Interviewer: The target is methyltransferase type 11 from Rhodomicrobium, possibly a single domain of it: MYDDVTHLRDFYASPLGQHARRIIAHRVRARWDNVSGLDVVGLGYAAPYLRIFSGEARTTAALMPYRQGAVQWPSEGPFRAALVSDTELPMRDKSVDCVLVVHGLEHVDARHNYLREIWRVLMPHGRLILVAPNRRGAWARFESTPFGHGRPYSLRQMEDLLRDALFEPVGVTPCLFAPPFRARYLPFAATAWERAGAGLWPAFAGVLIVEAVKLAYAEIRVSVKKPAFASMPALNGGLSPARRHPDDGGKPRSPAFRDPLGD

The starting nanobody, numbered sequentially along the chain, is: QVKLEESGGGLVQAGGSLRLSCAASGSVSSILVMGWFRQAPGKEREFVADIKWSDDKTYYADSVKGRFTIYRDNYKNTVYLQMNSLKPEDTAVYYCNALDRTTARSYWGQGTQVTVSS

Structure prediction before any mutation:
Amino acid sequence: MYDDVTHLRDFYASPLGQHARRIIAHRVRARWDNVSGLDVVGLGYAAPYLRIFSGEARTTAALMPYRQGAVQWPSEGPFRAALVSDTELPMRDKSVDCVLVVHGLEHVDARHNYLREIWRVLMPHGRLILVAPNRRGAWARFESTPFGHGRPYSLRQMEDLLRDALFEPVGVTPCLFAPPFRARYLPFAATAWERAGAGLWPAFAGVLIVEAVKLAYAEIRVSVKKPAFASMPALNGGLSPARRHPDDGGKPRSPAFRDPLGD
Amino acid sequence: QVKLEESGGGLVQAGGSLRLSCAASGSVSSILVMGWFRQAPGKEREFVADIKWSDDKTYYADSVKGRFTIYRDNYKNTVYLQMNSLKPEDTAVYYCNALDRTTARSYWGQGTQVTVSS
Repeated sequence: MYDDVTHLRDFYASPLGQHARRIIAHRVRARWDNVSGLDVVGLGYAAPYLRIFSGEARTTAALMPYRQGAVQWPSEGPFRAALVSDTELPMRDKSVDCVLVVHGLEHVDARHNYLREIWRVLMPHGRLILVAPNRRGAWARFESTPFGHGRPYSLRQMEDLLRDALFEPVGVTPCLFAPPFRARYLPFAATAWERAGAGLWPAFAGVLIVEAVKLAYAEIRVSVKKPAFASMPALNGGLSPARRHPDDGGKPRSPAFRDPLGD
Repeated sequence: QVKLEESGGGLVQAGGSLRLSCAASGSVSSILVMGWFRQAPGKEREFVADIKWSDDKTYYADSVKGRFTIYRDNYKNTVYLQMNSLKPEDTAVYYCNALDRTTARSYWGQGTQVTVSS
């Protein structure tokens, strides 16, 4: 179900991938314009987007799916990447301020449990951004990019999944209106494509960026029923790269660690 | 963009009462919820009570239900927490919190100390 990590890395090294990254990262940064003192975690293949927070956030970590494989991140300094299961994150309850999901939701079969596990690790009033291909957009239809892989969702479907998992959706940013061609010409017209698409065909954005929050009172209704797990160490002090996860089905991938952005 | 100022904390005997106030100023037009958290020394910050801005529905932690009442003044952008039948376990720094729907930002006050002596 997940894309191979090397395909994701190679995409983000390409001109088209750098274009997509710049557009999406700009919108994510607009929503999270100050993360000083906050713990930020990326799920799926979010490492290309976490760099914008690394010098500002208290912590950043890239948690990569076992079935996707992992790359070394960051390329210099202490590694802050780990292999994880979709439904068992290595953080204790209420330990993370912000979760960014990119190349994640569209690849997961147990979507409700995936979102509920994210909900568990988030602080009260913690923030979640989901970045996913738009079912109505062109990028979802082109398998030449990672945004054409997995199950695309409509905005309504994403909002319904979020509400069912006890999140409150609070913002939507459609973006990435330029066609998903491997054309070398896109970078010079990028701003024009985003403006024209937002004005003329906003429903056909290539990507949806949906933000939701964990409301504090939702936690009260579920605290009596939460599963008994062993607590994991706090992200700051305890996260180490896992080379293998005790998931079903096989060996974890043992990727050659490289910076996903080519830095 | 939103400033929160708490007041009303202090020292009180067990079984007594206090009223906390939190005044919101600045960009208050899109508040989603506003309420109170508390943190005792050596413990994690815990939820106390919220009021939903659109319909004034209120929510309480089990530990304070029936003793605490949250309400707001519709004209002043102020939320009150009436704390009755106080116990020594209620001793903590109480923080006002507001969550803005438009920006999804959470704003915190500086905190007010509540001490309940036995």

Designer: All structures and effects on binding here are computed, and none has been tested experimentally.

Interviewer: The first mutant is T58->L/D100->N/R105->K. Binder T58 in CDR2 and D100 in CDR3 have no lasting target contact, while R105 in CDR3 forms a salt bridge with target D33. Does this improve predicted binding, or is it a liability?

Designer: It improves predicted binding and becomes the current lead. K105 keeps the salt bridge, and L58 and N100 make no stable contacts. The binder shifts, bringing its L32, V33 and F47 against target E168, L215 and P124 respectively, while losing some framework contact with target A216 and I220. That repacking may explain the gain, but no single mutation can be credited.

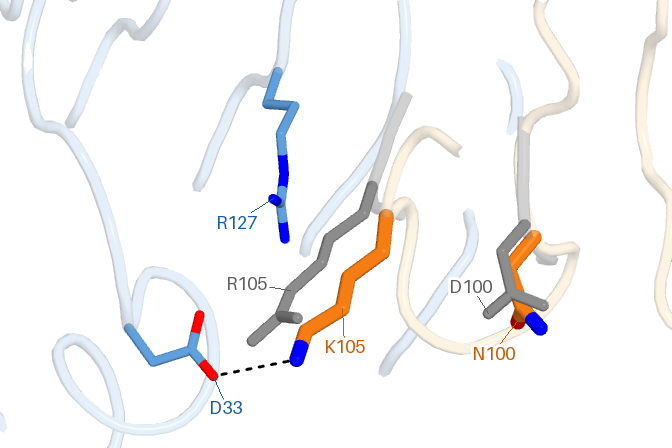
R105->K and D100->N near target D33 and R127, with old side chains gray, new ones orange and target residues blue. These views use one predicted model apiece and draw its polar contacts as dashes; the text goes by what most predictions agree on, which may be fewer bonds.

Interviewer: Binder S106, in CDR3, has no consistent target contact. Is modeled binding better after S106->N, or not?

Designer: Not better; it's about unchanged, so the current lead stays. N106 hydrogen-bonds to the backbone of target H125, but the binder moves and its L32 and K52 lose contact with target E168. The gains and losses may cancel.

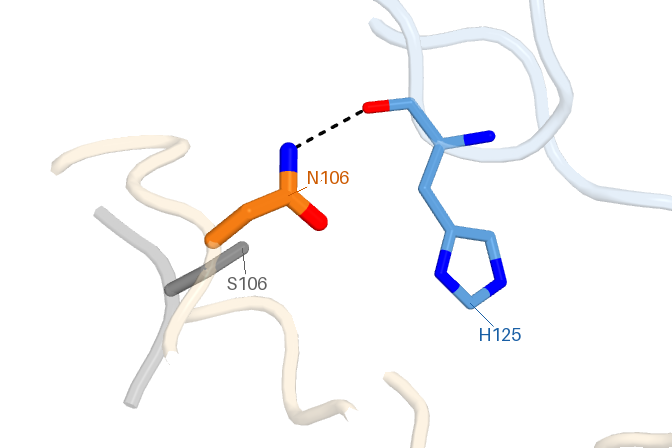
S106->N beside target H125.

Interviewer: Binder K57 in CDR2 rests against target Y217, and the backbone of T103 in CDR3 hydrogen-bonds to target R127. Does K57->G/T103->I strengthen predicted binding?

Designer: No, predicted binding gets far weaker, and the binder can't be placed reliably. Glycine removes the side chain lying against Y217, and the bulkier isoleucine might disturb CDR3. Either could be responsible.

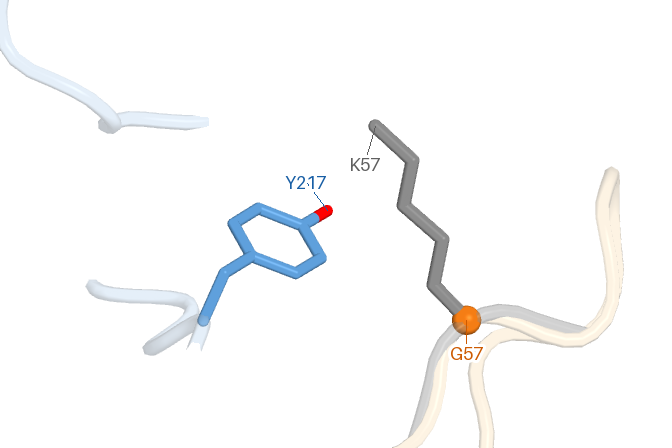
K57->G near target Y217, overlaid on the current lead's pose.

Interviewer: Next is K57->R/A104->I/K105->V. Binder K57 touches target Y217, A104 in CDR3 touches target R127, and K105 pairs with target D33. An improvement in the model, or a liability?

Designer: A major liability in the model, with no dependable binding arrangement. Valine can't form the salt bridge, and isoleucine may crowd R127. Arginine preserves the charge at 57, though its own effect can't be separated out.

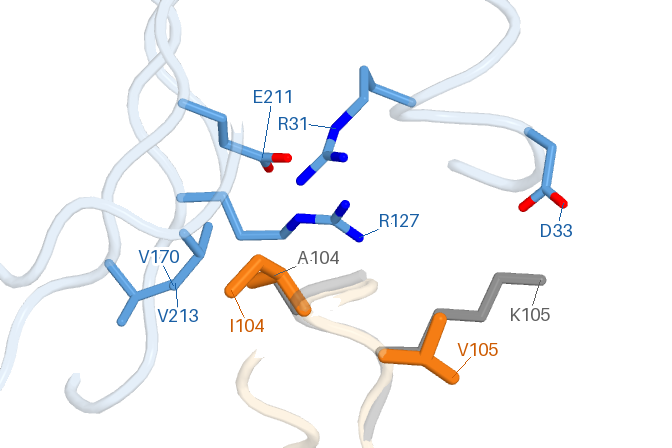
A104->I and K105->V overlaid on the current lead's pose, near target R31, D33 and R127.

Interviewer: In CDR3, binder L99 lies against target H125, and A104 against target R127. Is predicted binding better after L99->V/A104->G, or not?

Designer: Better, yes, and this becomes the current lead. V99 touches both H125 and target V213, and the G104 backbone hydrogen-bonds to R127. As the binder resettles, its L32 reaches V213, its R101 forms a salt bridge with target E168, and its T103 backbone bonds to target R31. Smaller side chains probably let the loop sit closer, though I can't divide the credit.

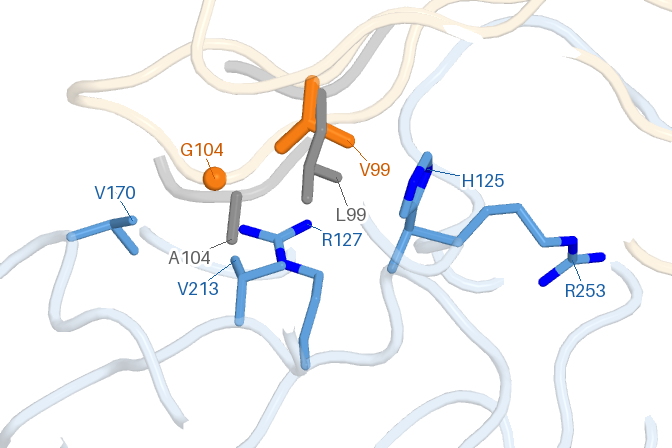
L99->V and A104->G near target H125, R127 and V213, with the previous binder overlaid on the new pose.

Interviewer: In CDR2, binder K52 leans on target L215 and Y217, while D56 has no stable contact. Does K52->D/D56->L strengthen modeled binding?

Designer: No, modeled binding gets much weaker. The binder docks differently, and neither new residue holds a target contact. Lysine's long hydrocarbon stem can cover nonpolar surfaces that a short, charged aspartate suits poorly, which may explain it. L56 could also contribute.

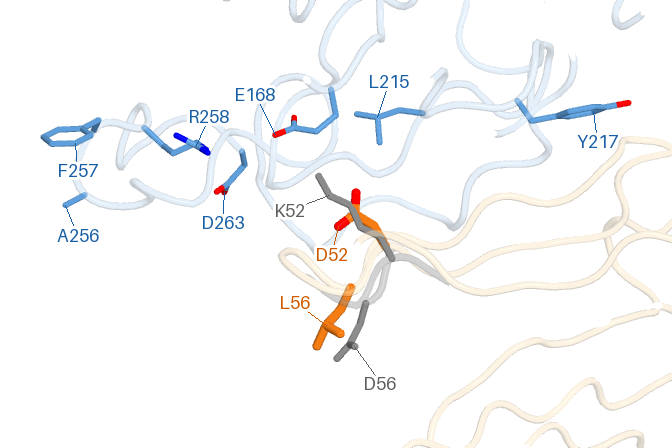
K52->D and D56->L, with target E168, L215 and Y217.

Interviewer: Binder I51 in CDR2 makes no lasting target contact, and V99 sits against target H125 and V213. Does I51->V/V99->G help the prediction, or is it a liability?

Designer: It's a severe predicted liability, leaving the binder's position uncertain. I suspect glycine leaves a gap where valine fits, although I51->V might also affect the nanobody's fold.

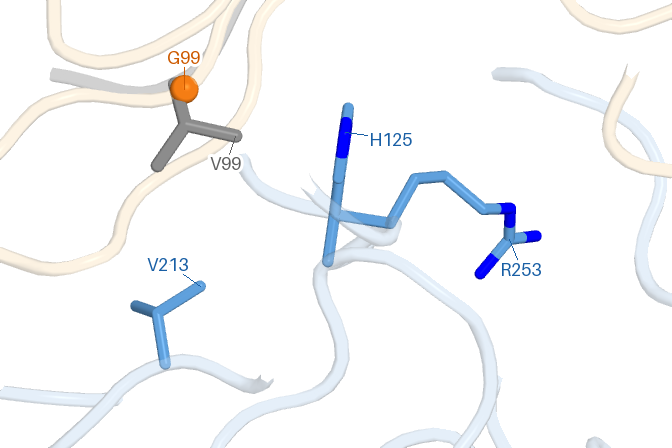
V99->G near target H125 and V213, overlaid on the current lead's pose.

Interviewer: Binder D50, in CDR2, both touches and hydrogen-bonds to target H125. Is computed binding better after D50->Y, or not?

Designer: It's computed to be far worse, and no convincing complex emerges. The large ring probably can't fit where the compact carboxylate meets the histidine.

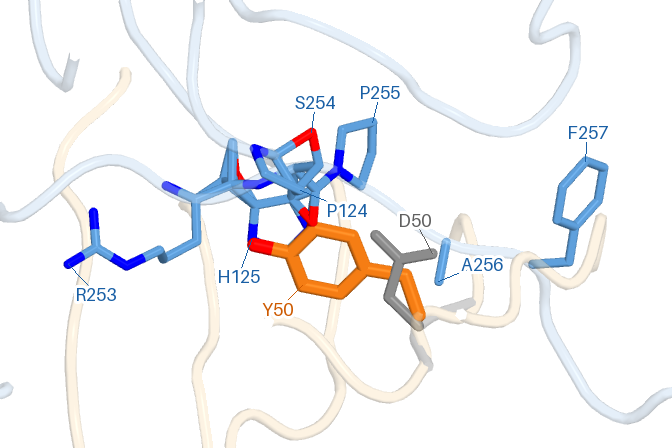
D50->Y near target P124 and H125, overlaid on the current lead's pose.

Interviewer: The backbone of binder T102, in CDR3, hydrogen-bonds to target R31. Does T102->E strengthen predicted binding?

Designer: No, predicted binding stays about the same, so the current lead is kept. The binder shifts, and E102 only grazes target R31 and V170. An acid near arginine looks attractive, but no salt bridge appears.

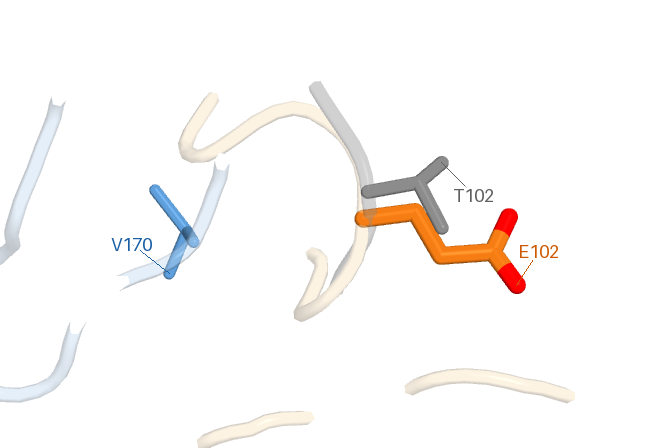
T102->E beside target V170.

Interviewer: Binder V33, in CDR1, is in contact with target H125. Does V33->P improve modeled binding, or is it a liability?

Designer: It's a large liability in the model, which finds no trustworthy placement. Proline is nonpolar too, but its ring restricts the backbone and may not reproduce valine's fit.

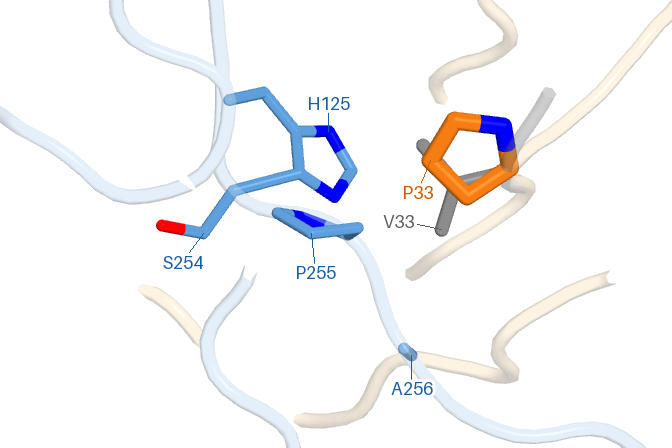
V33->P near target H125, overlaid on the current lead's pose.

Interviewer: And V33->G, at that same contact with target H125? Is predicted binding better, or not?

Designer: The prediction is much worse. G33 holds no contact, and as the binder moves, its L32 leaves target V213, although its N97 settles against H125. Together with proline, this suggests the position needs valine's branched shape or its backbone preference.

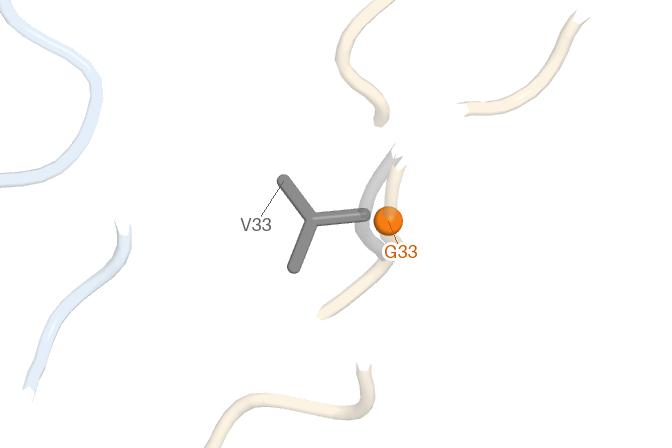
V33->G, with the current lead overlaid on the mutant's pose.

Interviewer: Binder R101 forms a salt bridge with target E168 and hydrogen-bonds to the backbone of target P169, but lies near the like-charged target R163. Binder S106 has no regular contact. Does R101->Y/S106->T strengthen computed binding?

Designer: No, computed binding gets far weaker. In the shifted complex, Y101 only skims target E168, P169 and V170, and T106 merely brushes target H125 and R127. Losing arginine's polar bonds plausibly outweighs any relief from repulsion, but T106 may share the blame.

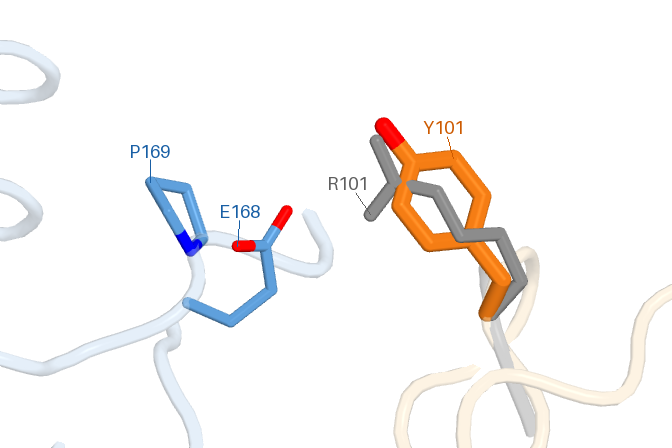
R101->Y near target E168 and P169, with the current lead overlaid on the mutant's pose.

Interviewer: Now S106->N comes up on the lead carrying V99 and G104, where binder S106 still has no stable contact. A predicted improvement, or a liability?

Designer: It improves predicted binding and becomes the current lead. The binder adjusts, and N106 again hydrogen-bonds to the backbone of target H125, this time with no contacts lost elsewhere. The remodeled CDR3 may accommodate that bond more easily, so a mutation's value can depend on its neighbors.

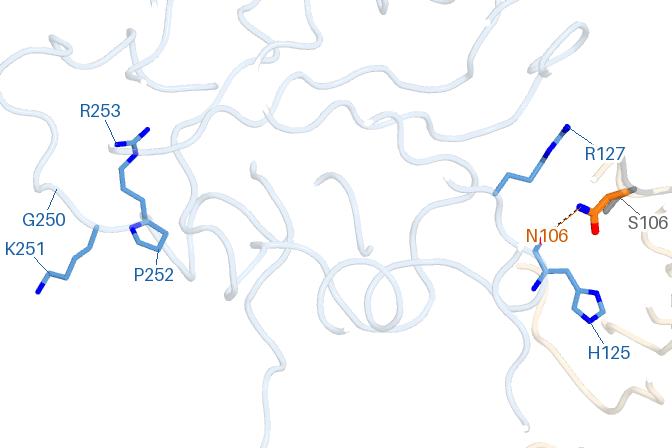
S106->N near target H125 and R127.

Interviewer: Binder N97, in CDR3, hydrogen-bonds to target H125. Is modeled binding better after N97->S, or not?

Designer: It's worse in the model. S97 still bonds to H125, and binder E44 gains a salt bridge with target R92, but binder N106 loses its bond to the H125 backbone. The shorter serine may pull the binder out of register.

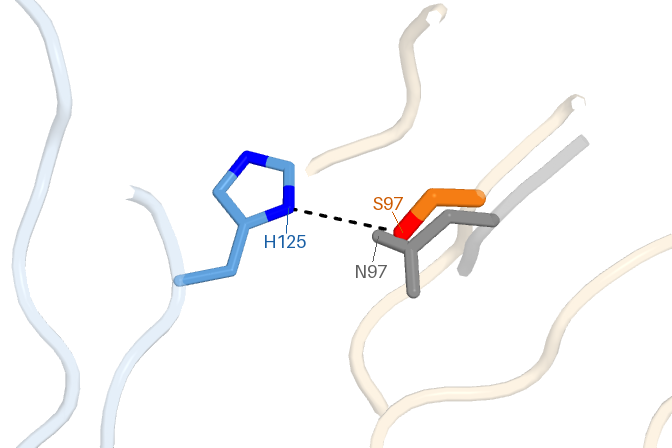
N97->S beside target H125.

Interviewer: Which design comes out best overall?

Designer: The one carrying T58->L/L99->V/D100->N/A104->G/R105->K/S106->N, predicted to bind far better than the start, with a confidently modeled interface: QVKLEESGGGLVQAGGSLRLSCAASGSVSSILVMGWFRQAPGKEREFVADIKWSDDKLYYADSVKGRFTIYRDNYKNTVYLQMNSLKPEDTAVYYCNAVNRTTGKNYWGQGTQVTVSS

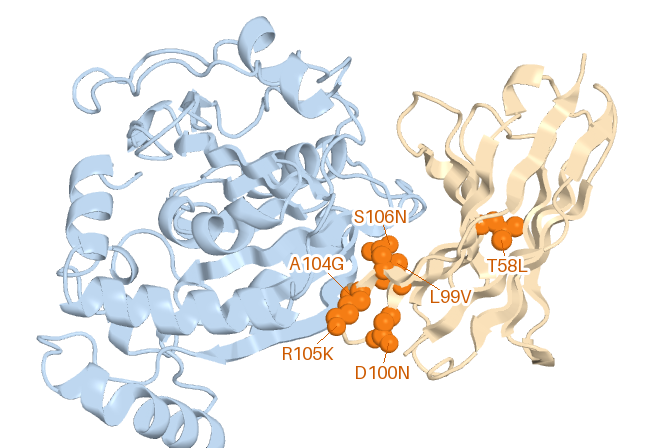
The final complex, with the target pale blue, the binder pale orange and side chains that differ from the start as orange spheres.

Interviewer: What does this target want from a binder?

Designer: The predictions favor a close fit around target H125. Binder V33, F37 and V99 provide nonpolar contact, while D50, N97 and N106 supply hydrogen bonds from compact polar side chains. Alongside, binder F47 covers target P124, and binder K52, K57 and Y59 lay long or aromatic side chains across target L215 to Y217.

They also favor a CDR3 whose backbone at 102 to 104 bonds to target R31 and R127, with a small residue at 104. Charges pair at the edges, binder K105 with target D33 and framework E44 with target R58.

The models argue against proline or glycine at binder position 33, a bulky ring at 50, and serine at 97. Less certainly, since these come in combinations, they disfavor glycine at 57 or 99, isoleucine at 103 or 104, and giving up the positive side chains at 52, 101 or 105.